User: An exposed methionine on a helix of this bacterial dehydratase sits beside a strand edge that a minibinder can pair with. How does the starting design use that site?

Target: MNRASPAALRALKVGDELPSLTTAPISRLTLALYAGASGDHNPMHVDTDFARRAGAPDVFAHGMLAMAYLARMLTAALPLSALRQFGVRFAALTQVGEVLICRGAVAERVEGEGQTLLKLSLTATNAVGELKLAGDALVAID

Starting binder: GPKDYFKTIIINPDKKKATLRAEVRQDGKTEIKEEVVDYKNDEEWAEILENMGVSPIFRELGIN

Advisor: The binder's first strand forms backbone hydrogen bonds with target R84, F86, V88 and F90. Its first helix sets W45, L49 and M52 against a hydrophobic patch that includes that methionine, M64. All structures and outcomes here are computed predictions, not measurements. Each candidate is compared with the template, the best design so far.

User: Would F to Y at position 6 be worth keeping?

Advisor: Not especially; predicted binding barely changes. Either ring on this strand rests against target R89, and the added hydroxyl finds no partner.

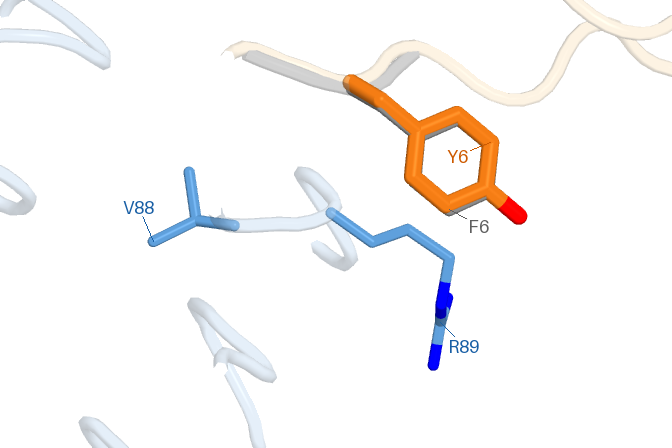
F to Y at position 6, with the old side chain gray, the new one orange and target V88 and R89 blue. Only one of the repeated predictions is pictured each time, with dashes for its possible hydrogen bonds; the discussion ignores those that don't recur across predictions.

User: Give a verdict on T to M at position 8: tighter, looser or the same?

Advisor: The same, as modelled. Threonine lies against Q85 and G87 on the target's strand, while methionine only grazes target M67, F86 and G87.

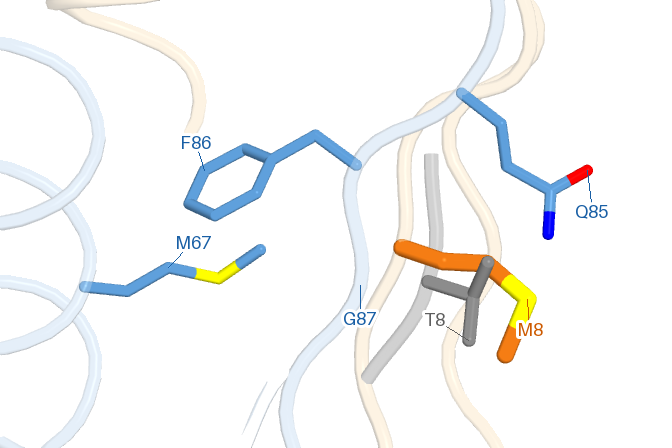
T to M at position 8, with target M67, Q85, F86 and G87.

User: Would E to Y at position 50 be preferred over the template?

Advisor: Yes, it is predicted to bind better and becomes the template. Glutamate on the binder's first helix hardly reaches target A68. Tyrosine meets target A71 and hydrogen-bonds to T75, while its backbone bonds to Y34. A ring with a polar tip probably suits this partly nonpolar surface.

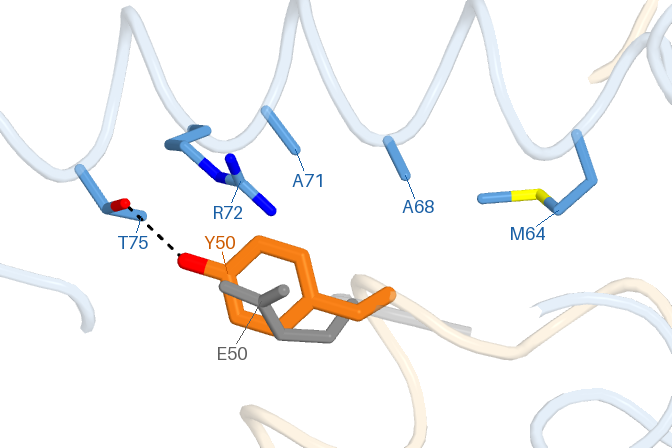
E to Y at position 50, with target A68, A71 and T75.

User: If G to Q at position 53 were adopted, would it be worth keeping?

Advisor: Yes, predicted binding improves, and it is carried forward. Glycine brushes target M64, and glutamine merely brushes S38. Nearby, binder N51 gains hydrogen bonds to target Y34 and M64 and packs against the latter, while binder Y50 loses its Y34 bond. Replacing flexible glycine may steady the helix.

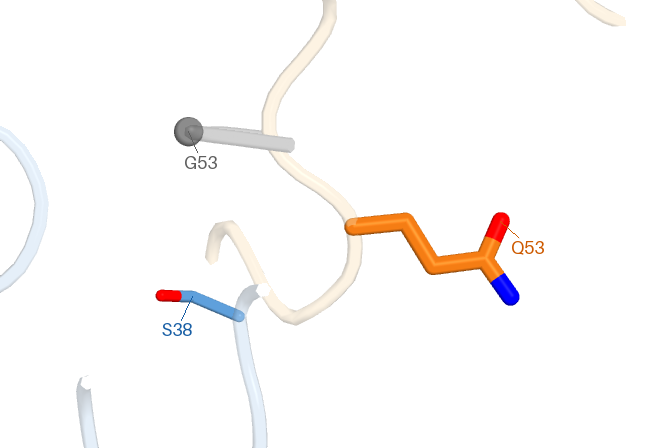
G to Q at position 53 near target S38, with the old binder laid onto the new pose.

User: Is N to Y at position 64 tighter, looser or the same?

Advisor: The same, by prediction. The binder's last residue trades a hydrogen bond to target N42 for contact with F60, keeping its backbone bond to G63. Gain and loss may cancel.

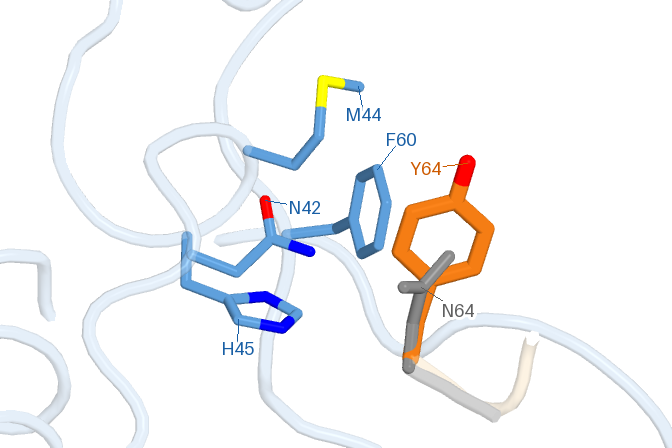
N to Y at position 64, with target N42, H45 and F60.

User: Would D to H at position 4 engage the target better?

Advisor: No, the template is predicted to bind better. Aspartate on the binder's strand skims target R89, whereas histidine has no lasting contact. Binder N51 and V54 also lose touch with target M64, though binder M52 gains M64 and M67. Removing a negative charge near arginine may be the cost.

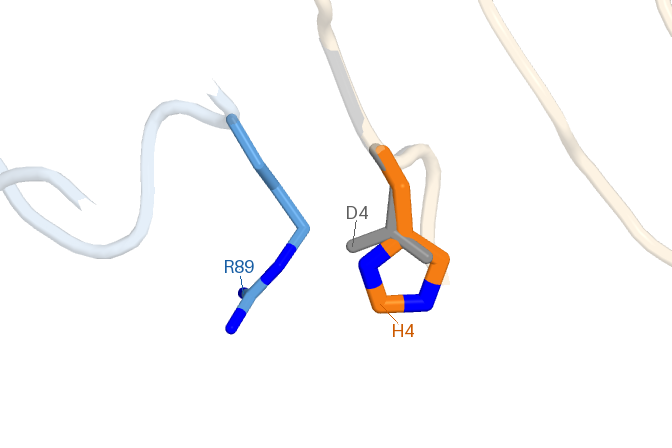
D to H at position 4, with target R89.

User: Is Y to M at position 50 worth adopting?

Advisor: Not especially; computed binding hardly moves. Methionine gives up the hydrogen bond to target T75 but lies along A71, R72 and T75. Covering this helix seems to matter more than that particular bond.

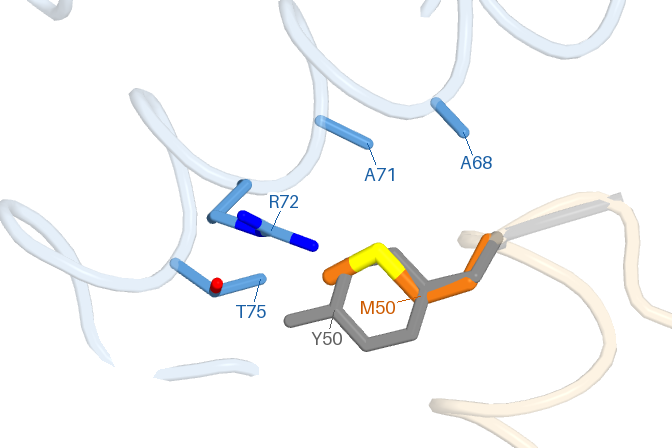
Y to M at position 50, with target A71, R72 and T75.

User: What is the verdict on I to M at position 63?

Advisor: Predicted binding is the same. Both hydrophobic side chains reach target F90 from the binder's closing loop, and the hydrogen bonds that shift elsewhere bring no net benefit.

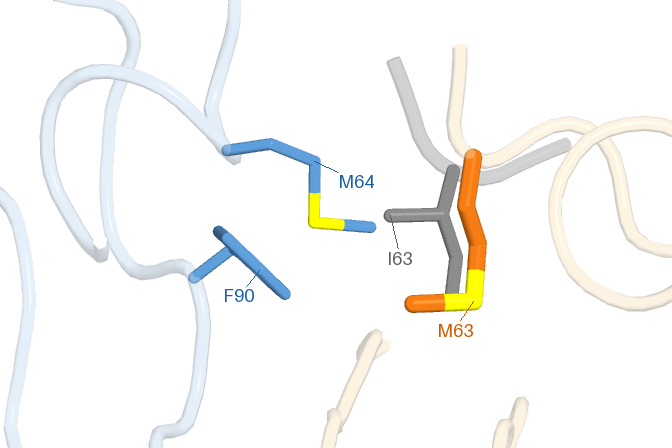
I to M at position 63, with target M64 and F90.

User: Would the candidate with K to A at position 7 be preferred?

Advisor: Yes, it binds better in the model and becomes the template. Alanine keeps lysine's contacts with target M64, M67 and F90 and the backbone bond to V88. Binder M52 gains contact with target M64 and M67, and binder Q53 with Y34, although some contacts elsewhere lapse. This hydrophobic spot probably accommodates a small neutral group more easily than a long charged one.

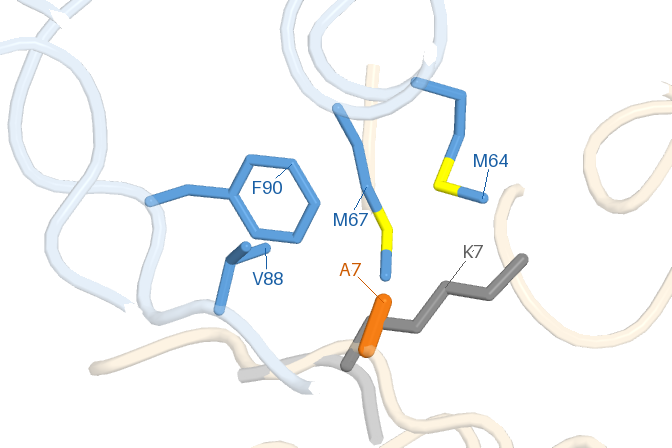
K to A at position 7, with target M64, M67, V88 and F90.

User: Would V to R at position 54 be a substitution to keep?

Advisor: Not especially; expected binding barely changes. Valine on the binder's helix just reaches target A37 and S38. Arginine bonds to the A37 backbone and leans on S38, but restraining so flexible a side chain may offset that.

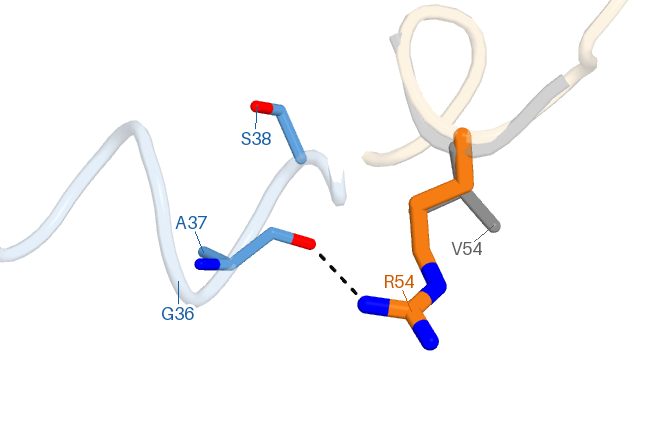
V to R at position 54, with target G36, A37 and S38.

User: And V to L at position 54: tighter, looser or the same?

Advisor: The same, as computed. Leucine meets target S38 more fully than valine does, but extra contact here appears to count for little.

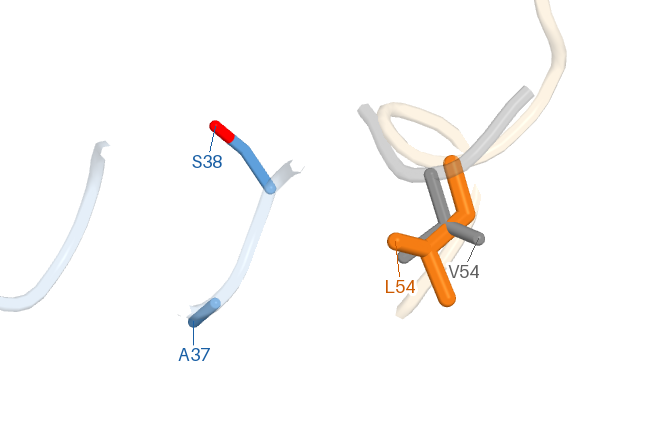
V to L at position 54, with target A37 and S38.

User: Would M to W at position 52 be favored over the template?

Advisor: No, the template has better predicted binding. Both residues press against target M64 and M67, and binder L49 even gains contact with target L83, so the contacts don't explain the decline. A bulky, rigid ring may fit less comfortably than pliable methionine.

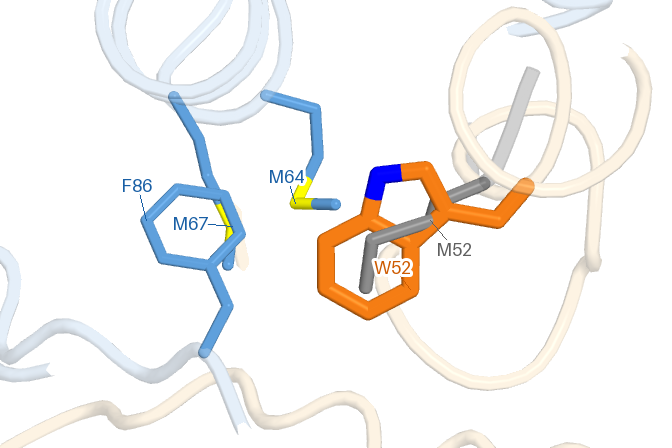
M to W at position 52, with target M64, M67 and F86.

User: If L to I at position 49 were adopted, would it help?

Advisor: Not especially; modelled binding is little changed. Leucine sits against target A71 and F86, while isoleucine only grazes A71. A new backbone bond between binder E43 and target L80 may compensate.

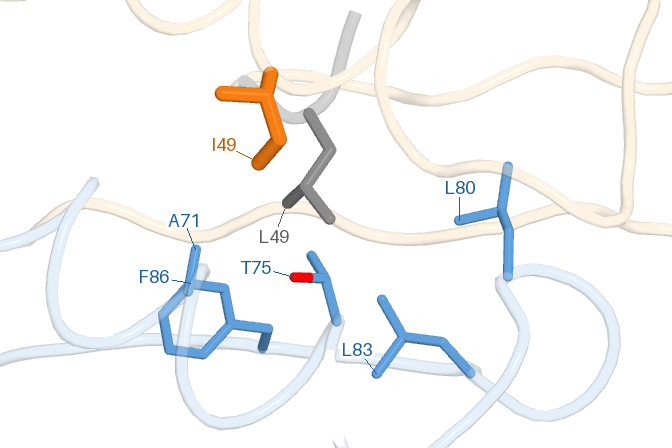
L to I at position 49, with target A71, L80, L83 and F86.

User: Does I to V at position 11 tighten binding, loosen it or leave it alone?

Advisor: It leaves predicted binding about level. The shorter side chain loses target L83 but keeps both the packing and the backbone bond with R84, so the strands stay paired.

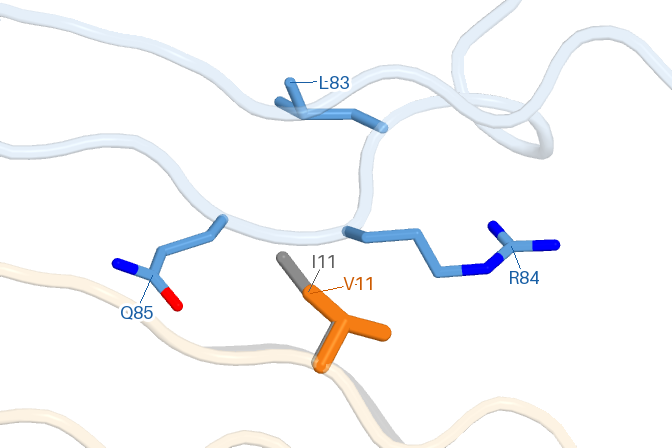
I to V at position 11, with target L83, R84 and Q85.

User: Would P to R at position 13 be the preferred candidate?

Advisor: No; neither is predicted to bind better. Proline in this binder loop touches target R84. Arginine adds contact with target S81 but brings a positive charge close to R84, which may cancel the gain.

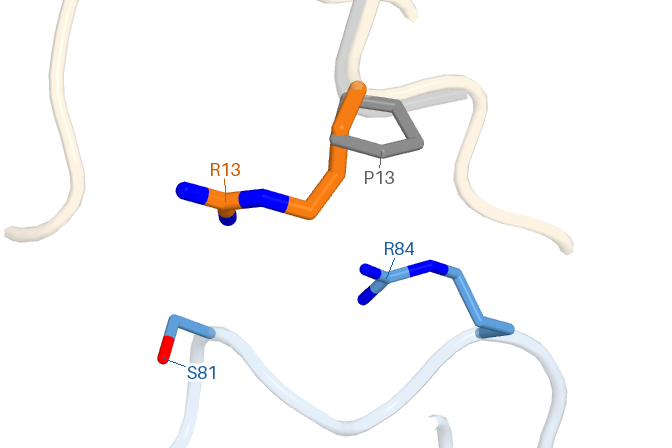
P to R at position 13, with target S81 and R84.

User: Is Q to A at position 53 worth keeping?

Advisor: Not especially; computed binding holds steady. Alanine retains contact with target Y34 and M64 and loses S38. That fits the idea that this helix position benefits mainly from no longer being glycine.

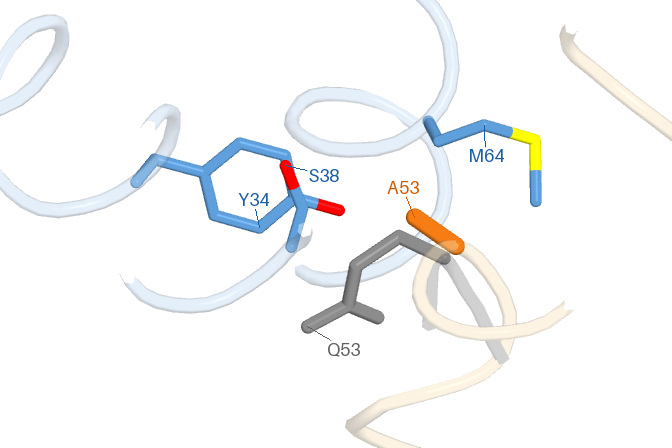
Q to A at position 53, with target Y34, S38 and M64.

User: Give a verdict on D to E at position 42.

Advisor: The same, by prediction. Aspartate on the binder's first helix scarcely meets target L80 and S81. The longer glutamate rests on L80 and bonds to the S81 backbone; the contacts don't show why this brings no gain.

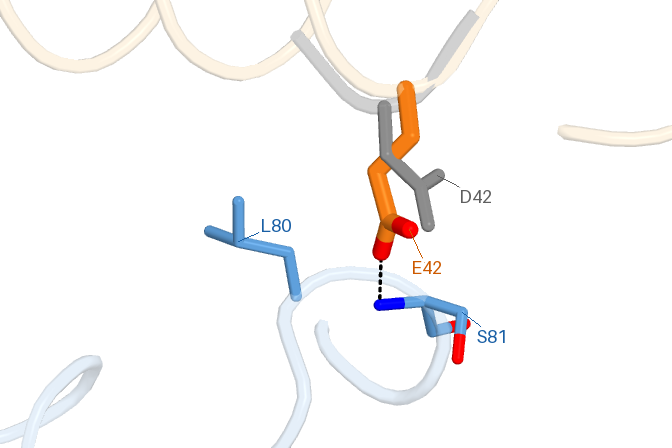
D to E at position 42, with target L80 and S81.

User: Which design ranks best overall?

Advisor: The one carrying E to Y at position 50, G to Q at position 53 and K to A at position 7. Its predicted binding is far better than the starting design's, and its interface is modelled with confidence.

Final binder: GPKDYFATIIINPDKKKATLRAEVRQDGKTEIKEEVVDYKNDEEWAEILYNMQVSPIFRELGIN

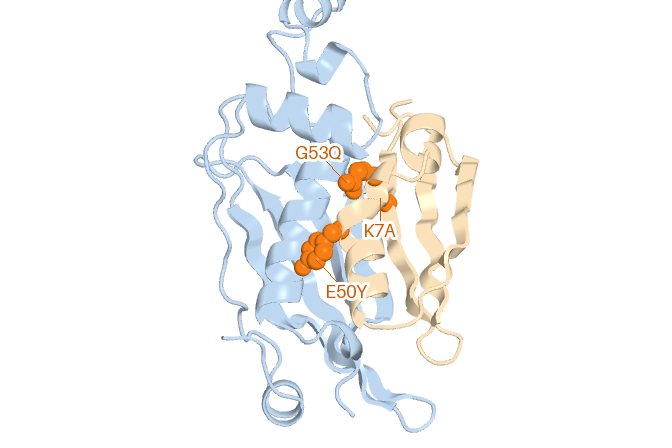
The whole final complex, with the target pale blue, the binder pale orange and side chains that differ from the start as orange spheres.

User: What does this target want from a binder?

Advisor: The predictions favor a strand whose positions 5, 7, 9 and 11 pair through the backbone with target F90, V88, F86 and R84. At position 7, facing target M64 and M67, they prefer small, uncharged alanine to lysine.

On the binder's helix, W45 covers target L80 and L83, leucine or isoleucine serves at 49, and flexible M52 meets the target's methionine pair. Position 50 does best with tyrosine or methionine reaching target A71 and T75, and position 53 with a helix-friendly glutamine or alanine. Binder F58 and I63 add cover over target M64, while binder N64 hydrogen-bonds to target N42 and G63.

The predictions argue against tryptophan at 52, glutamate at 50, glycine at 53 and histidine in place of aspartate at 4. Extra contacts from positions 13, 42 and 54 bring no computed advantage.